User: The target is arsenate reductase from Alcaligenaceae.

Target sequence: MSFQIVGLKRCSTCVKAKKWLEAQGYEVLMIDVREQVPSAEQLTTWAAALGWDKLINKASQTWRQLDDSAKVLNSEADHIALIQAHPSVMKRPLLIYPGGFKLGFSEASYQEFVT

Starting minibinder: SEEERRRYEEIGKRLFEILKKLPAEEDEEVLRILAELTDRAFKAGEQHLSAMLHDLFLEYKRFVRRRRQ

Predicted complex (target, then binder):
Amino acid sequence: MSFQIVGLKRCSTCVKAKKWLEAQGYEVLMIDVREQVPSAEQLTTWAAALGWDKLINKASQTWRQLDDSAKVLNSEADHIALIQAHPSVMKRPLLIYPGGFKLGFSEASYQEFVT
Amino acid sequence: SEEERRRYEEIGKRLFEILKKLPAEEDEEVLRILAELTDRAFKAGEQHLSAMLHDLFLEYKRFVRRRRQ
């Protein structure tokens, strides 16, 4: 079965998630958000499943370095614009798999994939 | 749509009840077929179908594990 990880190719947690799934026998495609900035349609799909508040990593250095005006997110369009302008603000890894989406990596949260 | 998702969920439950009736000799083949169908549905962008097949695969895998205990 084929899975996708959206994140940063040099992020240790993203690499760990990819390698963990490959050890279980899955094919995993890494998608780096700085090389392939998510489209509005992709972000809308992910937010419908996960929530905008979960997609944006307010604990990230990227978030902390934003101007206060950029942190005012009143609409769907505001969230999309923020992530497209600053892709590293998006929580990672985002797993895309046949059953849906998962944010973050832990062996506990990925337990359903153990073969 | 949510209605389409629910329809696939119902189909998956009915399929599982049918598949449970197969002899244990078929366990590996059923799992292989479900994995292949899941991957094909996912790659084709059939979101609700792939979700149903994935859930069915996992449920059947748990069923096989219980049977082997």

All structures and effects on binding here are a prediction model's presumably reasonable guesses, not measurements. What does the binder mutation F42->Q do?

Advisor: It is predicted to bind worse. The mutation trades an aromatic ring on the binder's second helix for a polar amide. Neither the starting design nor the mutant settles into a reliable position on the target, so contacts cannot explain the difference. The starting design remains the parent, the design on which the next mutation is made.

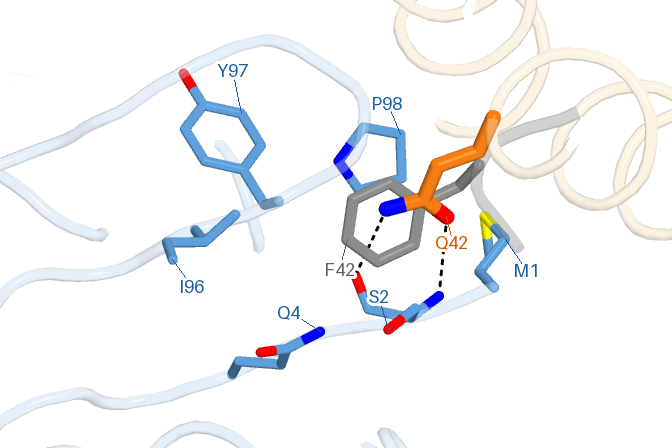
Binder F42->Q is shown with the old side chain in gray, the new one in orange, and target M1, S2, Q4, I96, Y97 and P98 in blue. In every panel, a dashed line is a polar contact in that particular model; the text counts only contacts that most of the models share.

User: What about T38->A, on the same helix?

Advisor: The modelled interaction gets weaker. Alanine lacks threonine's hydroxyl and branched shape, but with the binder's placement still uncertain, the loss cannot be traced to a contact. The parent keeps T38.

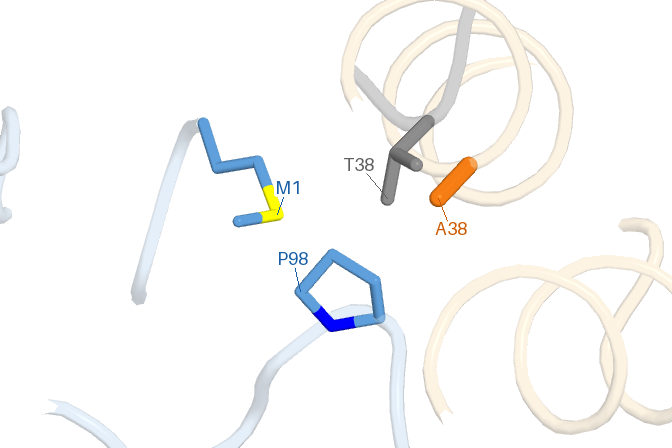
Binder T38->A is shown with target M1 and P98.

User: And L58->K, on the third helix?

Advisor: This mutant is predicted to bind better. With leucine there is no dependable docking arrangement, whereas now there is one, in which binder K58 forms a salt bridge with E112 on a target helix. A positive charge facing an acidic side chain plausibly helps fix the binder's position, as leucine cannot. The mutant becomes the parent.

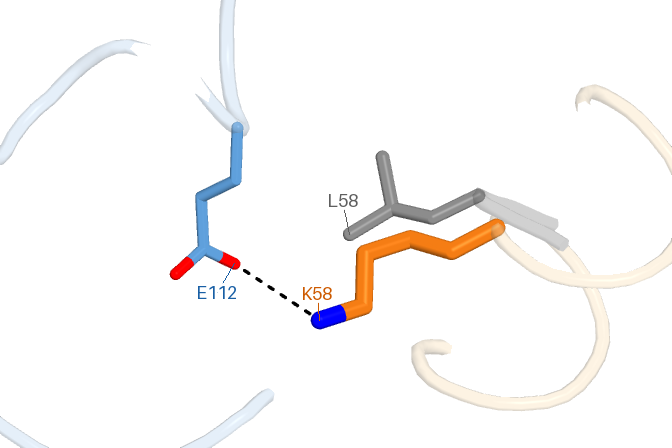
Binder L58->K is shown with target E112.

User: How does F57->E fare next door?

Advisor: It is predicted to be tolerated, with no real gain. Binder F57 rests against target M1, while glutamate finds no lasting partner. Elsewhere, binder K43 gains a salt bridge to target E27 and binder Q47 meets target F101, which may offset the loss. The mutation is not carried forward.

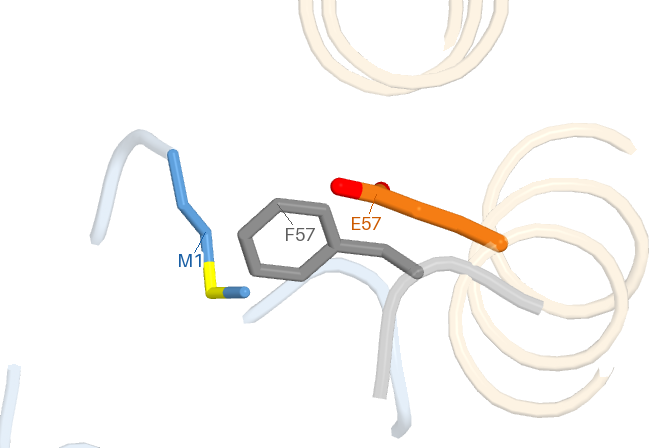
Binder F57->E is shown with target M1.

User: What happens with F42->Y?

Advisor: Predicted binding stays about the same. In this parent, F42 lies against target Q4, I96, Y97 and P98. Tyrosine packs against target S2, Y97 and P98 and hydrogen bonds to the backbone of S2 and I96, while binder H54 gains a hydrogen bond to the backbone of target F113. The site can apparently accommodate a polar group, though the new bonds may only repay the cost of taking it out of water. F42 stays.

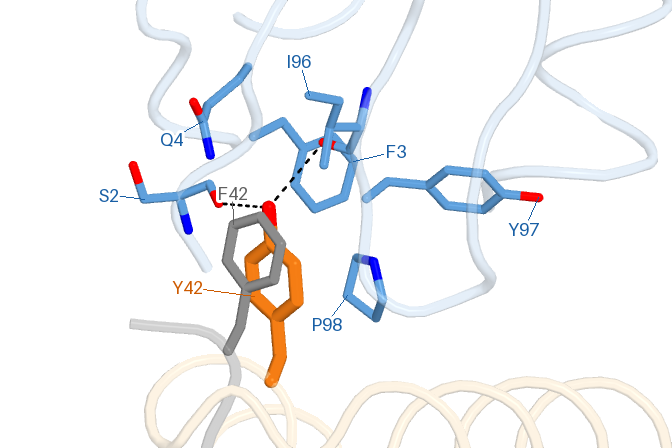
Binder F42->Y is shown with target S2, F3, Q4, I96, Y97 and P98.

User: What does S50->Q do on the third helix?

Advisor: It is predicted to be severely damaging. Binder S50 sits against target P98 and hydrogen bonds to its backbone. With glutamine, the binder no longer has a well-defined place on the target. Serine probably suits a close approach to this loop, where a longer side chain is hard to fit. The parent is unchanged.

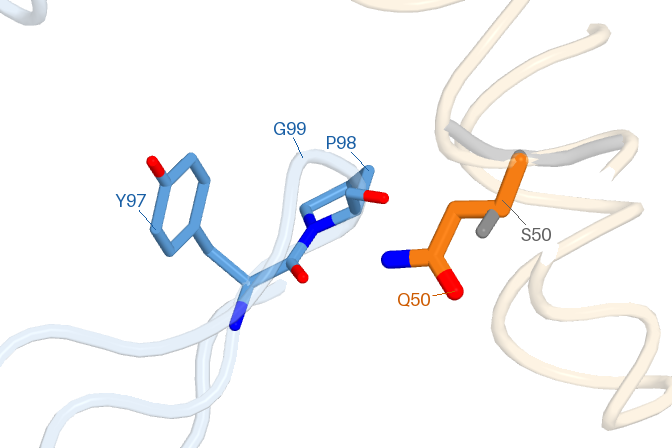
Binder S50->Q, laid onto the parent's pose, is shown with target Y97, P98 and G99.

User: And S50->M?

Advisor: The modelled interaction gets much weaker. Methionine has no hydroxyl to replace serine's bond to the target P98 backbone, and the docking again becomes uncertain. Since a polar and a nonpolar long side chain both do badly, the likely need is for small size, a short-reach hydrogen bond, or both. S50 is retained.

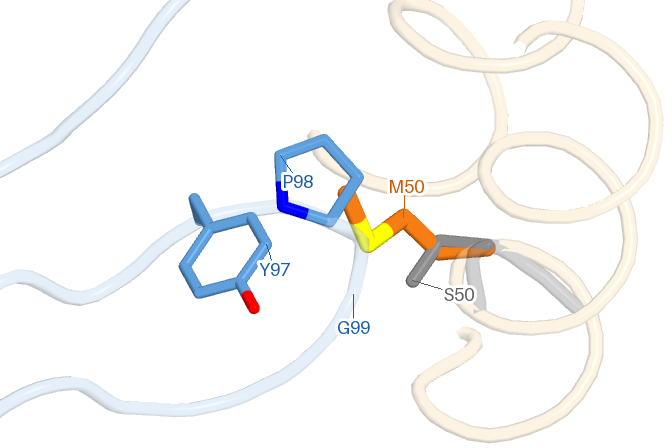
Binder S50->M, laid onto the parent's pose, is shown with target Y97, P98 and G99.

User: What about Q47->A?

Advisor: The mutant is predicted to bind about as well as the parent. Binder Q47, early in the third helix, only grazes target P98, and alanine does the same. That suggests the side chain contributes little here. The parent keeps Q47.

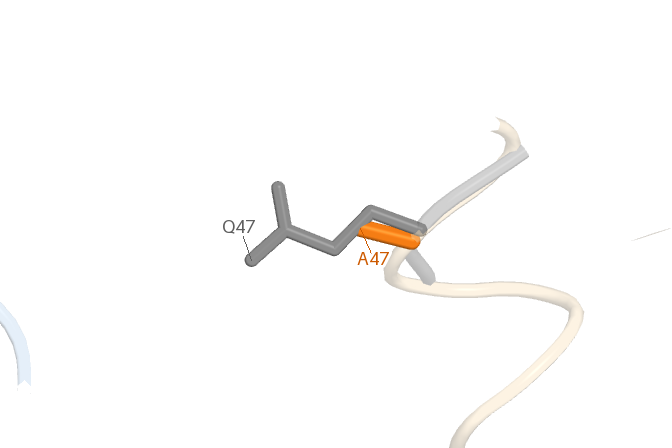
Binder Q47->A is shown with no target residue near enough to draw.

User: How does F57->M compare with the parent?

Advisor: The modelled interaction is essentially unchanged. Although hydrophobic, methionine does not hold the ring's contact with target M1. Binder H54 picks up M1 instead, and binder K43 pairs with target E27, possibly compensating. The mutation is not kept.

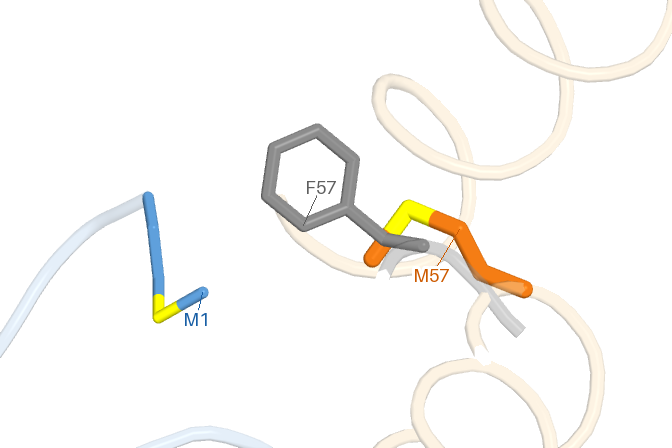
Binder F57->M is shown with target M1.

User: And F57->H?

Advisor: This is predicted to be neutral too. Histidine makes no persistent contact with the target. Binder H54 gives up target Y97 and touches M1, and the salt bridge between binder K43 and target E27 reappears. With acidic, hydrophobic and polar replacements all tolerated, the contact of F57 with target M1 looks dispensable in this parent, which stays as it is.

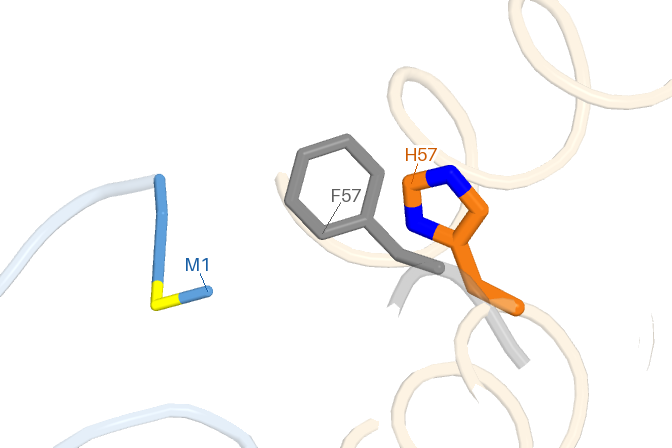
Binder F57->H is shown with target M1.

User: What does F42->L do?

Advisor: The mutant is predicted to bind worse. The parent's ring lies across target Q4, I96, Y97 and P98, but with leucine the binder cannot be placed reliably. Hydrophobicity alone seems insufficient, and the shorter, branched side chain may lack the reach or shape for this surface. The parent retains F42.

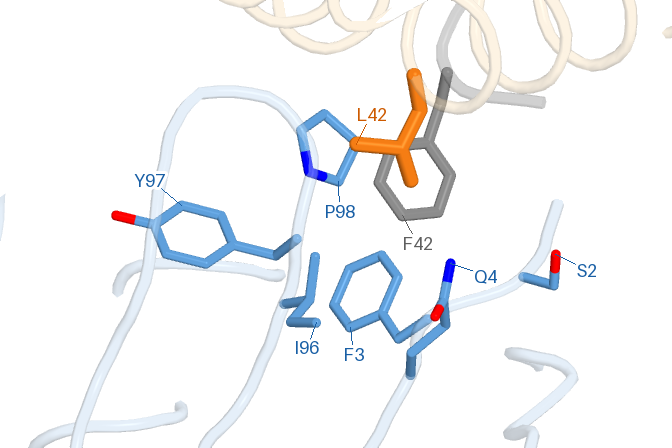
Binder F42->L is shown with target S2, F3, Q4, I96, Y97 and P98.

User: What about H54->F, in the third helix?

Advisor: The modelled interaction gets much stronger. Binder H54 touches target Y97, P98 and G99. Phenylalanine keeps Y97 and P98, leaves G99, and reaches target M1, F3 and F113. These residues make a hydrophobic, largely aromatic patch, which probably suits a nonpolar ring better than histidine, whose nitrogens need polar partners. This mutant becomes the parent, carrying F54 and K58.

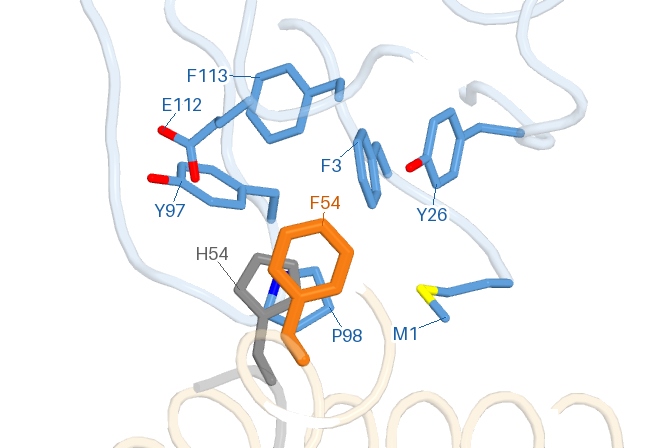
Binder H54->F is shown with target M1, F3, Y26, Y97, P98, E112 and F113.

User: On that parent, what does F42->S do?

Advisor: It is predicted to be damaging. Binder F42 now packs against target I96, Y97 and P98, and serine, presumably too short, holds on to nothing. Binder D39 also loses a hydrogen bond to target S2, and binder S50 its packing against P98. New contacts from binder F54, K58 and R62 to target Y26, T115 and E112, respectively, apparently do not make up for this. The mutation is dropped.

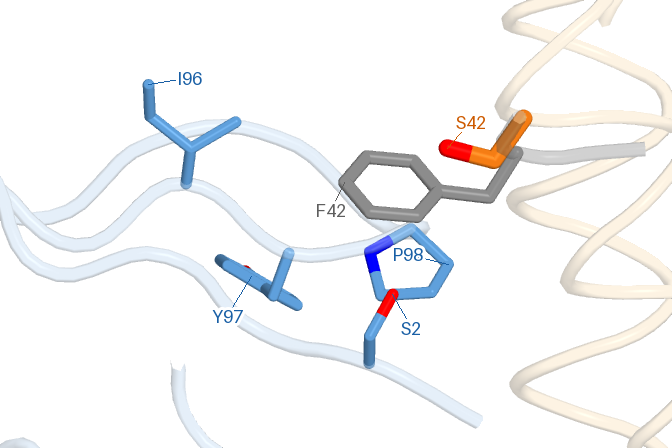
Binder F42->S is shown with target S2, I96, Y97 and P98.

User: And F42->Q on this same parent?

Advisor: Here it is predicted to bind far better. Glutamine gives up the ring's contacts with target I96 and Y97 but keeps P98, lies against S2 and hydrogen bonds to the S2 backbone. Binder D39 shifts its hydrogen bonding from target S2 to the M1 backbone, and binder F54 reaches target Y26. The gain comes even though binder S50 loses its packing against P98 and binder D55 nears the like charge of target E112.

Glutamine seems to combine enough reach with an amide suited to the target's N-terminal backbone. The same mutation is predicted to harm the starting design, so its benefit probably depends on K58, F54 or both positioning the binder. Q42 joins them in the new parent.

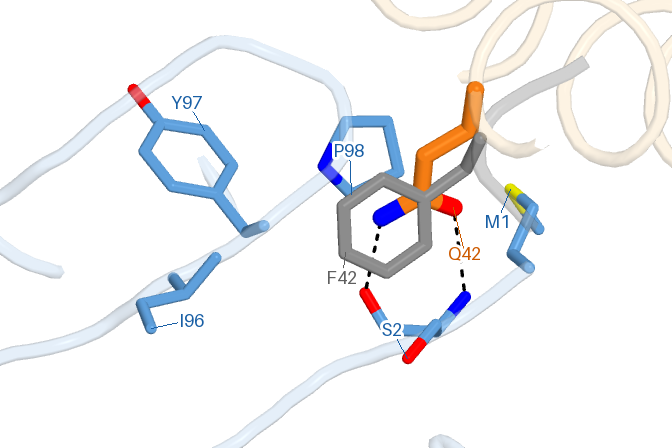
Binder F42->Q is shown with target M1, S2, I96, Y97 and P98.

User: What happens with D39->S, a helical turn away?

Advisor: Predicted binding hardly moves. Binder D39 touches target M1 and hydrogen bonds to its backbone. Serine loses the packing but preserves the bond, which suggests that the negative charge is unnecessary. The parent keeps D39.

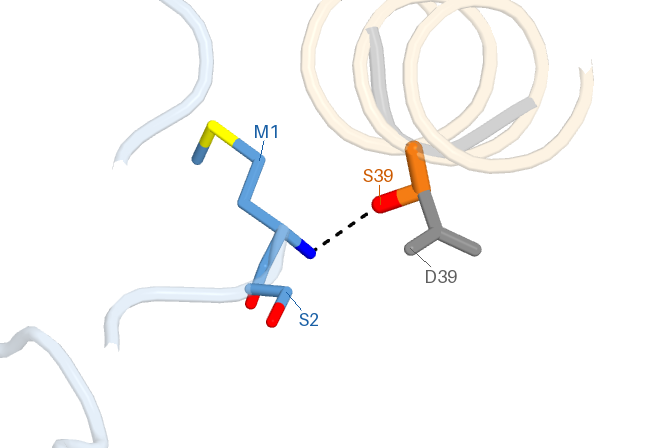
Binder D39->S is shown with target M1 and S2.

User: How does F54->Y fare?

Advisor: It is predicted to bind far worse. Tyrosine still meets target M1, Y97, P98 and F113, but loses F3 and Y26 and touches G99 instead. Binder K58 and K61 both come off target T115, and moving binder D55 away from target E112 does not rescue the mutant. The added hydroxyl is probably hard to bury in the aromatic patch and displaces the ring, in keeping with polar histidine's poorer showing. F54 stays.

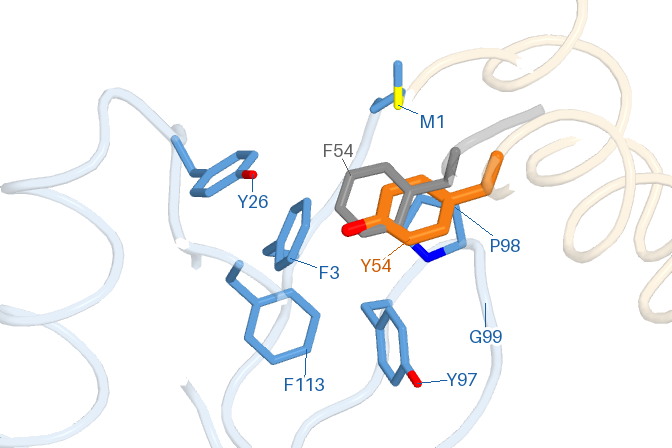
Binder F54->Y is shown with target M1, F3, Y26, Y97, P98, G99 and F113.

User: What about T38->S?

Advisor: The modelled interaction becomes much weaker. Binder T38 nestles against target M1 and P98, which serine only brushes. Binder D39 loses its bond to the M1 backbone, and binder Q42 loses both its bond and its packing with target S2, although binder A35 gains contact with M1. Threonine's extra methyl group appears to steady the target's N-terminus for those neighboring bonds. Alanine, also unfavorable in the starting design's predictions, lacks that branch too. The parent keeps T38.

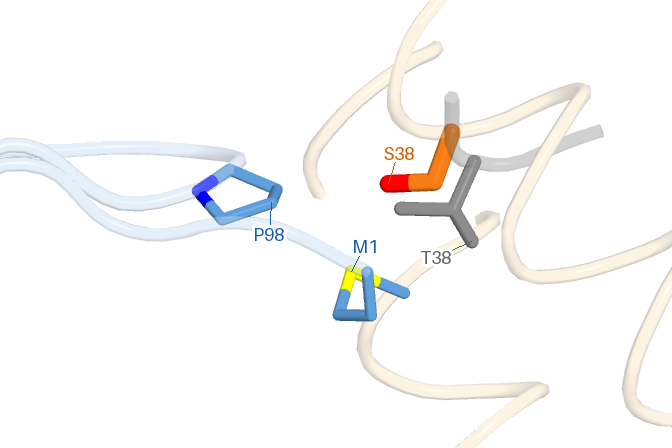
Binder T38->S is shown with target M1 and P98.

User: Which design comes out best, and what does this target want from a binder?

Advisor: The best carries F42->Q, H54->F and L58->K. It is predicted to bind far better than the starting design, with a confidently modelled interface.

Final sequence: SEEERRRYEEIGKRLFEILKKLPAEEDEEVLRILAELTDRAQKAGEQHLSAMLFDLFKEYKRFVRRRRQ

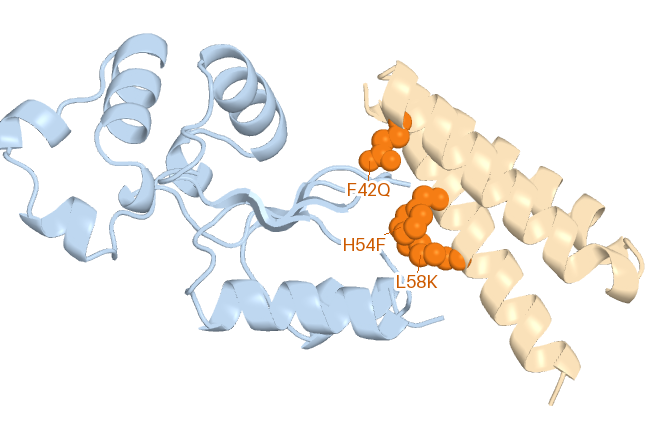
The whole final complex is shown with the target in pale blue, the binder in pale orange, and side chains that differ from the start as orange spheres.

The predictions favor a binder that covers the site where the target's N-terminus, its Y97 to G99 loop and its C-terminal end meet. On the binder's third helix, they favor a nonpolar aromatic ring at 54, against target M1, F3, Y26, Y97, P98 and F113. Flanking it are a small serine at 50, bonded to the target P98 backbone, and a positive side chain at 58, paired with target E112. Binder A51 also contacts the loop, and binder K61, R62 and R65 gather around target T115, though no mutant tests their importance.

On the second helix, the predictions favor branched threonine at 38, against target M1 and P98, and, once F54 and K58 are present, glutamine at 42 to reach the target S2 backbone. Binder position 39 accepts either aspartate or serine as a hydrogen-bonding partner, while 47 and 57 look permissive in the parent where they are varied.

The changes to avoid, by these predictions, are long side chains at binder position 50, polar rings at 54, trimming T38, and leucine or serine at 42. They also caution against dismissing a mutation judged before the binder has a settled position on the target.